Scientist: What surface of bacterial adenylate kinase does this 68-residue minibinder cover?

The target is: MVDETTPKKICLFGPQGSGKGTQAERLVGLFGVPHVSPGNIFRQAVAEGSELGLKVESIINSGSLVPDEVTNQLVKERLELEDCLDGFVLDGYPRNEVQAVALDEVSTLTHVIVIEIPDEESISRISMRRTCSNCGMTYHLQSKPSKVEGVCDSCGSELVQRDDDKPEAIRHRLNIYHQETEPLIKRYEDRGVLHRIDGRGSIDAVWERVQSCFFS

The starting binder is: QLSEREIAIFFDLLRLIRRLFRSGDFSADFSEFRDAIDEVRRESKNFSPDFARILDNLQDNIEYFFDE

Colleague: The binder's first and third helices lie across a largely nonpolar target patch, including P38, F42, I60 and the G63 to V66 loop. Its second helix faces a charged stretch around target R162 to D165. Every structure and outcome here is computed, with no measurement behind it.

Scientist: What does Y64F do in the third helix?

Colleague: Binder Y64 rests against target P38, T71 and R95 and hydrogen-bonds to Q99. Predicted affinity is essentially unchanged, so the starting design remains the current lead. F64 touches all four residues, suggesting the hydroxyl is dispensable.

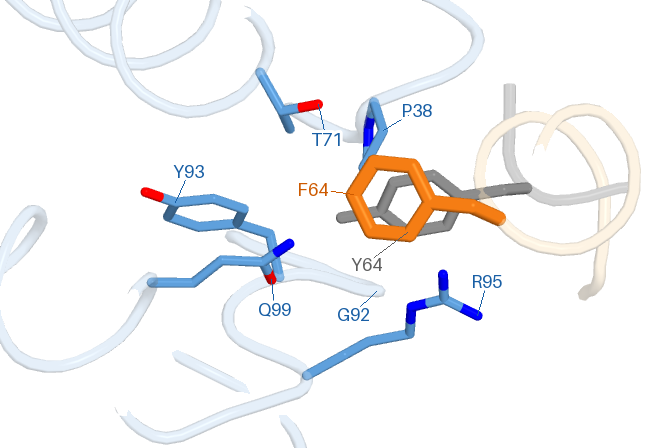
Y64F, with the old side chain gray, the new one orange, and target residues including P38, T71, R95 and Q99 blue. Only one of the repeated predictions is pictured each time, with dashes for its possible hydrogen bonds; the discussion ignores those that don't recur across predictions.

Scientist: And D60P, in the same helix?

Colleague: Binder D60 only grazes target L65. Predicted affinity falls sharply, and the mutant has no reliable placement. Proline lacks a backbone NH and probably disrupts the helix.

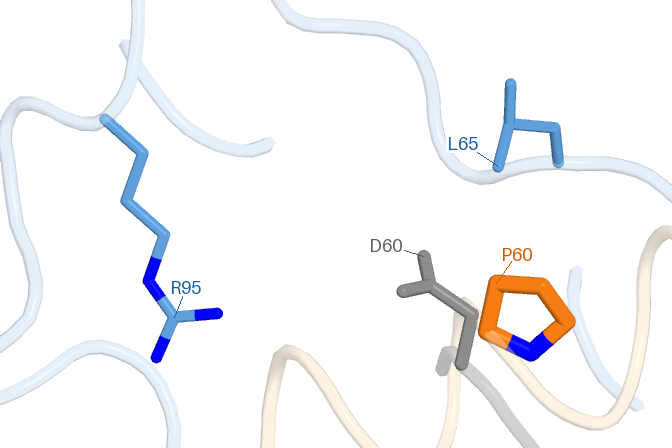
D60P beside target L65 and R95.

Scientist: What about F26H+F66I?

Colleague: Second-helix F26 brushes target R43, while third-helix F66 lies against it. The pair is computed to be highly unfavorable, leaving no dependable pose. Lost aromatic packing could explain that, but neither edit is isolated.

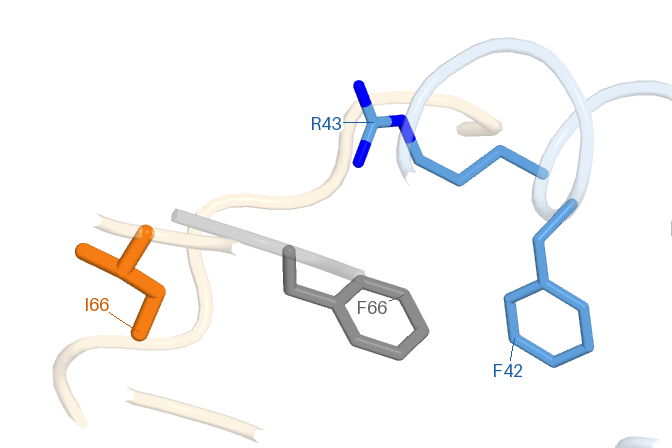
F66I overlaid on the earlier pose, near target F42 and R43.

Scientist: How does R34K+Y64F fare?

Colleague: Second-helix R34 forms salt bridges with target D164 and D165 but sits near positive R129; binder Y64 has the contacts described earlier. Predicted affinity rises, making this the current lead. K34 just reaches target D164, and F64 stays against P38, T71 and R95. Since Y64F alone changes little, lysine probably makes the difference, perhaps by easing repulsion from R129.

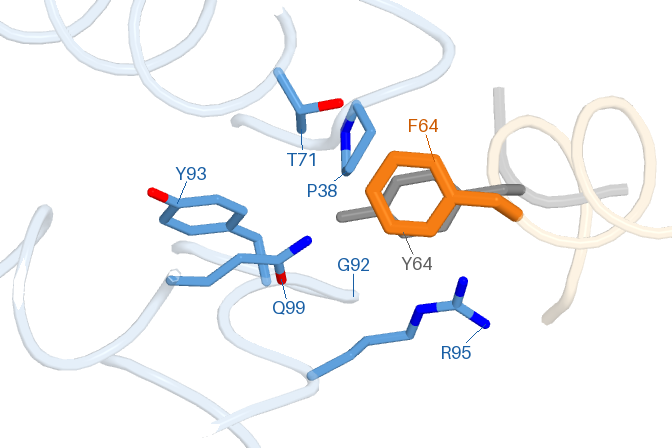
Y64F among target P38, T71, R95 and Q99.

Scientist: With those edits kept, what does F64N do?

Colleague: The ring sits against target P38, T71 and R95. The modelled interaction gets much weaker, with no trustworthy pose. Both tyrosine and phenylalanine fit here, so small, polar asparagine likely cannot cover the same surface.

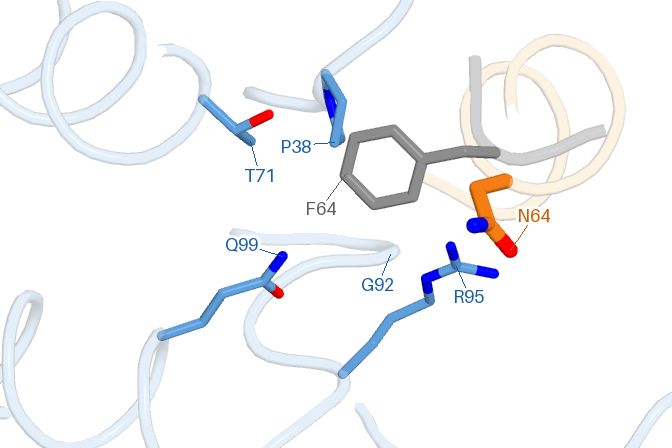
F64N overlaid on the earlier pose, among target P38, T71 and R95.

Scientist: And F66D?

Colleague: In the current lead, F66 only skims target R43. This edit is expected to hurt badly. D66 makes a backbone hydrogen bond with target R95, but the binder shifts and its A28 leaves target C135. The ring's slight contact hardly explains so large an effect.

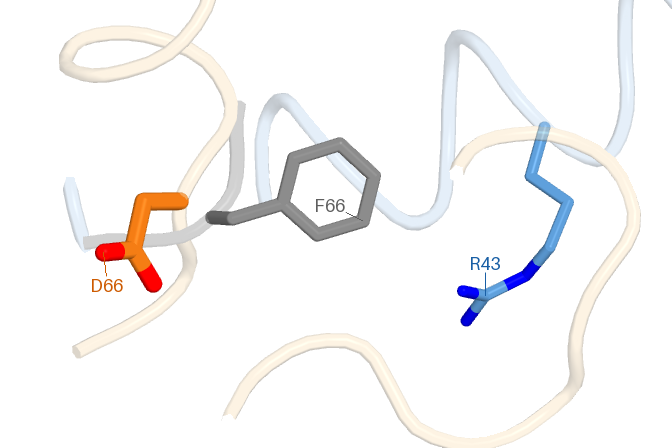
F66D beside target R43.

Scientist: What happens with Q59N?

Colleague: Third-helix Q59 has no consistent target partner. Predicted affinity holds about level, and the edit is not kept. N59 grazes target D164, binder R22 gains contact with target V46, and binder N61 loses its packing against target V66, apparently to little net effect.

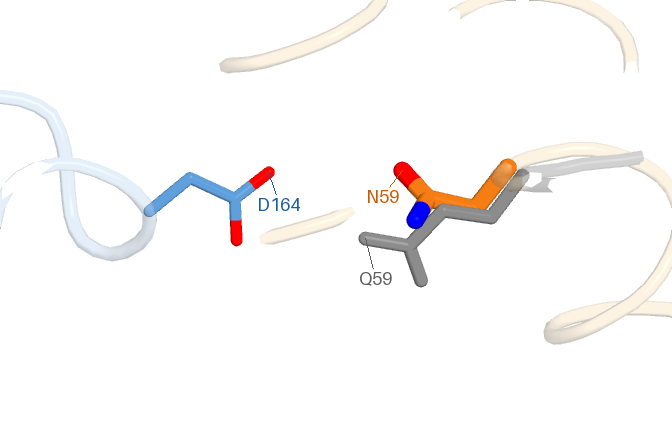
Q59N near target D164.

Scientist: How about N57P+D67E?

Colleague: Third-helix N57 hydrogen-bonds to the backbone of target G63 and lies against S64 and L65; binder D67, in the tail, brushes target Q16. Predicted affinity decreases steeply, and no clear pose emerges. Proline could both remove that bond and distort the helix, though D67E may contribute.

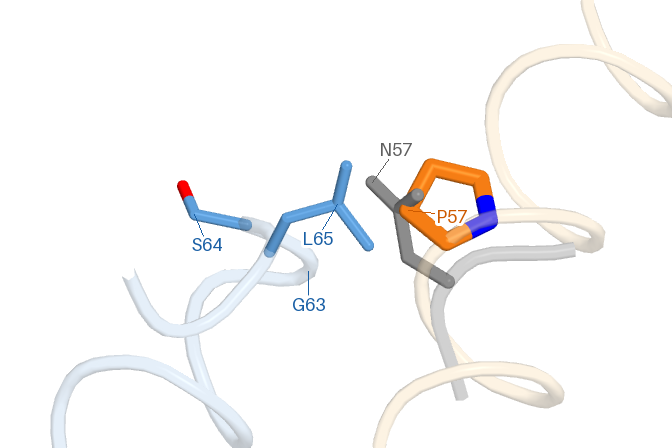
N57P beside target G63, S64 and L65.

Scientist: What does F21L do in the first helix?

Colleague: Binder F21 leans on target F42 and I60. The edit is computed to be favorable and joins the current lead. L21 touches target F42 and E57, binder S23 gains a backbone hydrogen bond with target R43, and binder F66 meets target G39. A smaller hydrophobic side chain may let its neighbors settle closer.

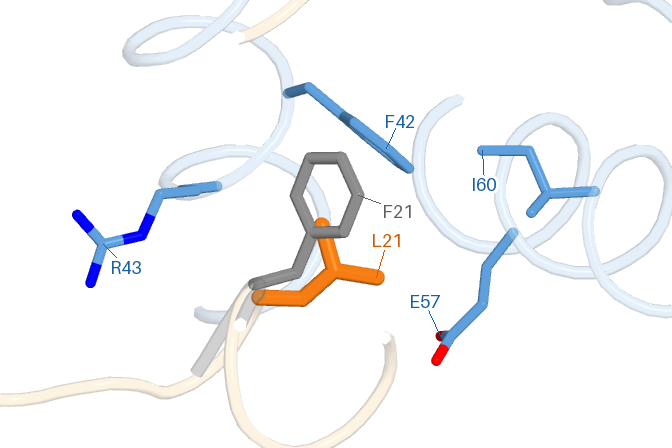
F21L among target F42, R43, E57 and I60.

Scientist: And N61D, in the third helix?

Colleague: Binder N61 nestles against target I60 and L65 and hydrogen-bonds to the backbone of S64 and V66. Predicted affinity falls a long way, with no credible pose. Asparagine's amide both donates and accepts hydrogen bonds; aspartate's side chain only accepts, and probably buries an unpaired charge.

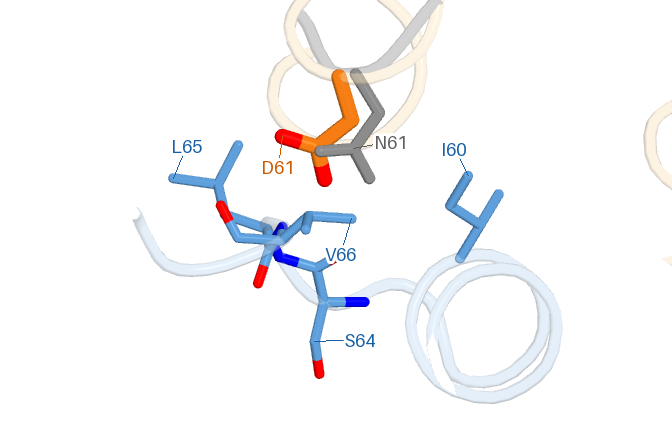
N61D overlaid on the earlier pose, against target I60, S64, L65 and V66.

Scientist: What about S27E, in the second helix?

Colleague: Binder S27 hydrogen-bonds to the backbone of target G136. The modelled interaction gets weaker, so serine stays. E27 bonds to target T138 instead, perhaps a poor trade because a long, charged side chain costs more to immobilize and strip of water.

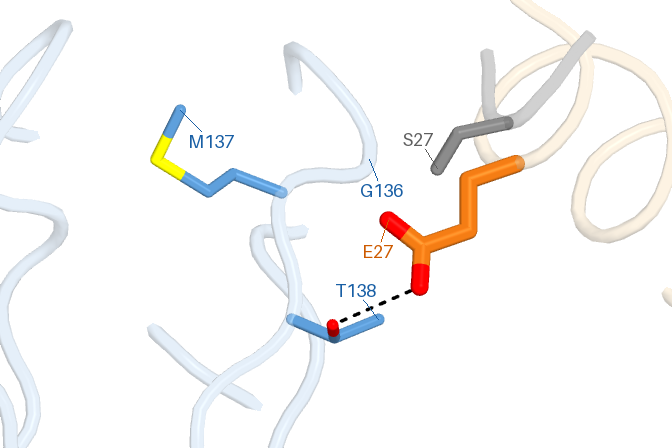
S27E near target G136, M137 and T138.

Scientist: How does N61A compare with the current lead?

Colleague: It removes the amide that bonds to target S64 and V66. This is computed to be very unfavorable, and the binder's placement becomes uncertain. Alanine adds no charge, so losing asparagine's bonds and packing seems damaging in itself.

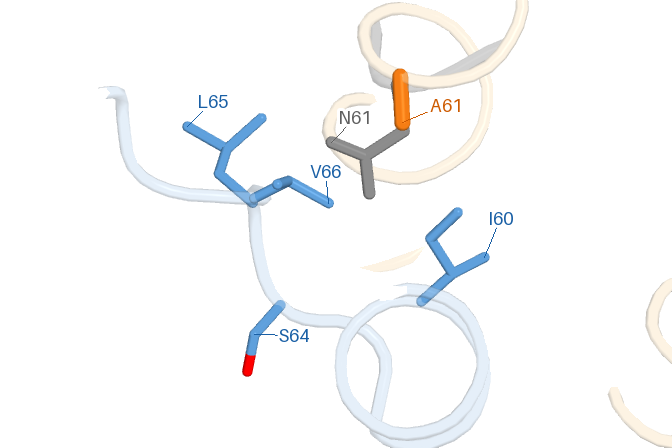
N61A overlaid on the earlier pose, against target I60, S64, L65 and V66.

Scientist: And S27E+S31N+N61D?

Colleague: Binder S27 bonds to target G136, second-helix S31 has a backbone hydrogen bond with target R162, and binder N61 holds target S64 and V66. Predicted affinity decreases greatly, without a reliable pose. N61D alone could account for that, so this says little about S31N.

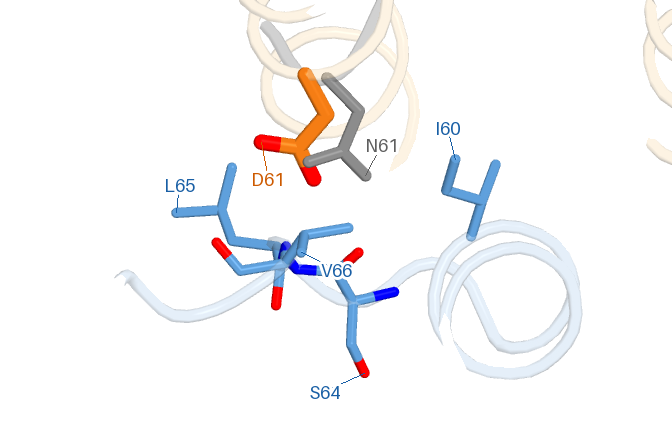
N61D overlaid on the earlier pose, beside target I60 and S64 to V66.

Scientist: What does F30Y+S31N+D35L do in the second helix?

Colleague: Binder F30 has no regular target contact, while S31 has its backbone bond with target R162 and D35 a salt bridge to it. The combination is expected to help and becomes the current lead. Y30 grazes R162. N31 contacts target T131 and hydrogen-bonds to T138, R162 and the G136 backbone. L35 lies across target T131, S133, V160 and R162. These bonds and the broader packing plausibly outweigh the lost salt bridge, but no single edit can take the credit.

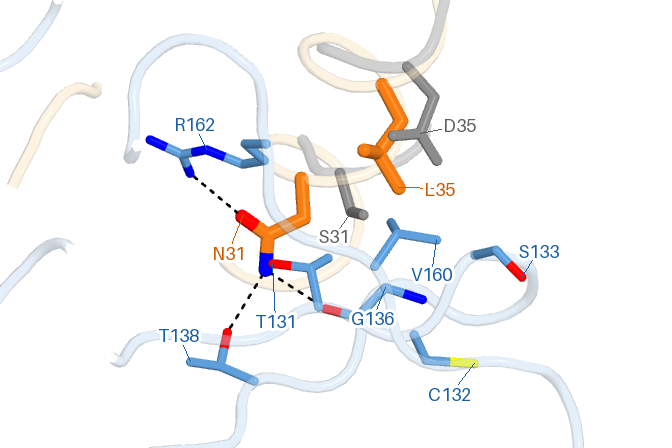
S31N+D35L among target T131, S133, G136, T138, V160 and R162.

Scientist: How about L14A+L20Y+A28Q?

Colleague: In the first helix, L14 rests on target N61 and L20 has a backbone hydrogen bond with target R43; second-helix A28 meets target G136. The modelled interaction gets far weaker. A14 scarcely reaches target N61, Y20 hydrogen-bonds to R43, and Q28 only brushes target C135 to M137. Lost packing at binder positions 14 and 28 may be responsible, though the edits are not separated.

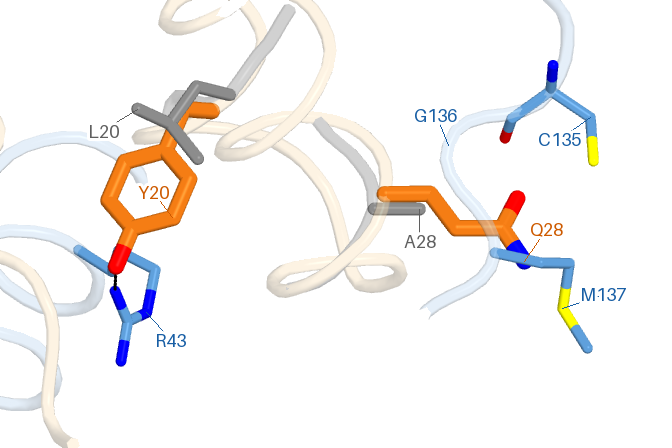
L20Y+A28Q near target R43, C135, G136 and M137.

Scientist: What does N61D do in the current lead?

Colleague: Binder N61 still touches target I60 and L65 and bonds to the S64 and V66 backbone. Predicted affinity again falls steeply, leaving no convincing pose. The added second-helix contacts apparently cannot compensate.

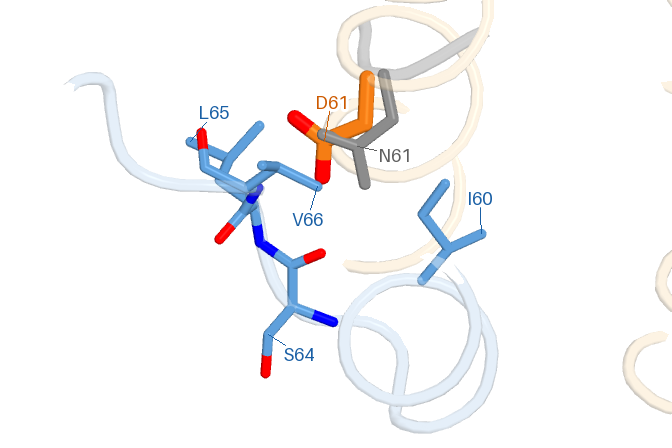
N61D overlaid on the earlier pose, among target I60, S64, L65 and V66.

Scientist: And D38R+R53Y+F65Y?

Colleague: Second-helix D38 bonds to the backbone of target D163 despite their like charges. In the third helix, R53 lacks a steady partner, while F65 sits among target P38, G39, F42 and V56, bonding backbone to backbone with G39. The set is expected to hurt severely, and no pose is dependable. A hydroxyl might crowd that nonpolar pocket, but the other edits could also be responsible.

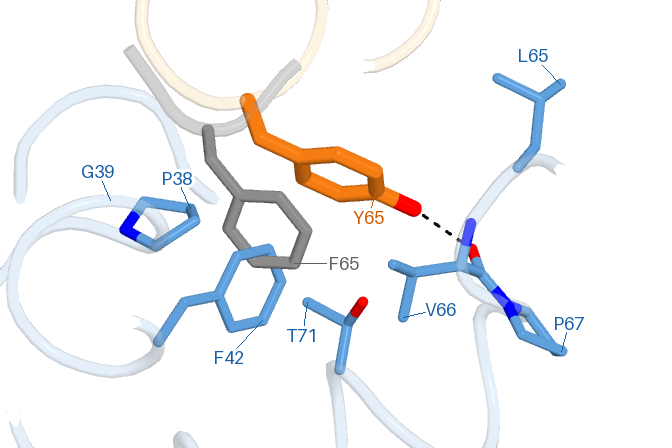
F65Y among target P38, G39, F42 and V66.

Scientist: Which design comes out best overall?

Colleague: The one carrying F21L+F30Y+S31N+R34K+D35L+Y64F. Its predicted affinity is far above that of the start, and its interface is modelled with confidence.

Its sequence is: QLSEREIAIFFDLLRLIRRLLRSGDFSADYNEFKLAIDEVRRESKNFSPDFARILDNLQDNIEFFFDE

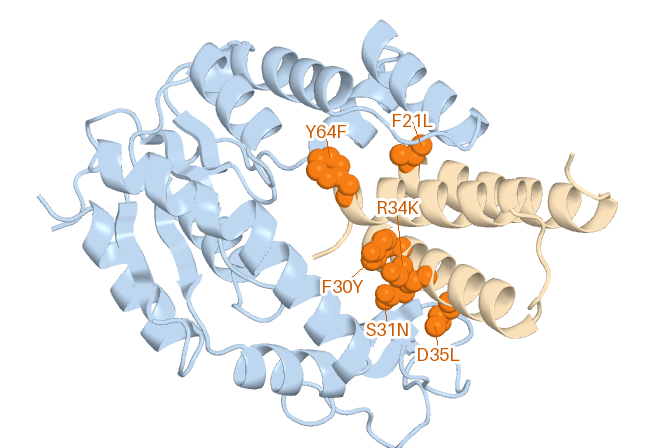
The whole final complex, with the target pale blue, the binder pale orange, and side chains that differ from the start as orange spheres.

Scientist: So what does this target want from a binder?

Colleague: The predictions favor an intact third helix with asparagine at 61, bonding to the target's S64 and V66 backbone, and an aromatic ring at 64 against target P38, T71 and R95. They also prefer phenylalanine to aspartate at binder position 66. Binder N57 and F65 look worth keeping, though that evidence comes from contacts and combined edits.

In the first helix, leucine at 21 suits the surface by target F42 better than phenylalanine. In the second, the predictions favor small, polar serine at 27, probably lysine at 34, and Y30, a hydrogen-bonding N31 and a hydrophobic L35 as a group near target R162. They argue against proline in the third helix, aspartate or alanine at 61, asparagine at 64 and glutamate at 27. Overall, close packing and hydrogen bonds to the target's backbone appear to matter more than preserving every salt bridge.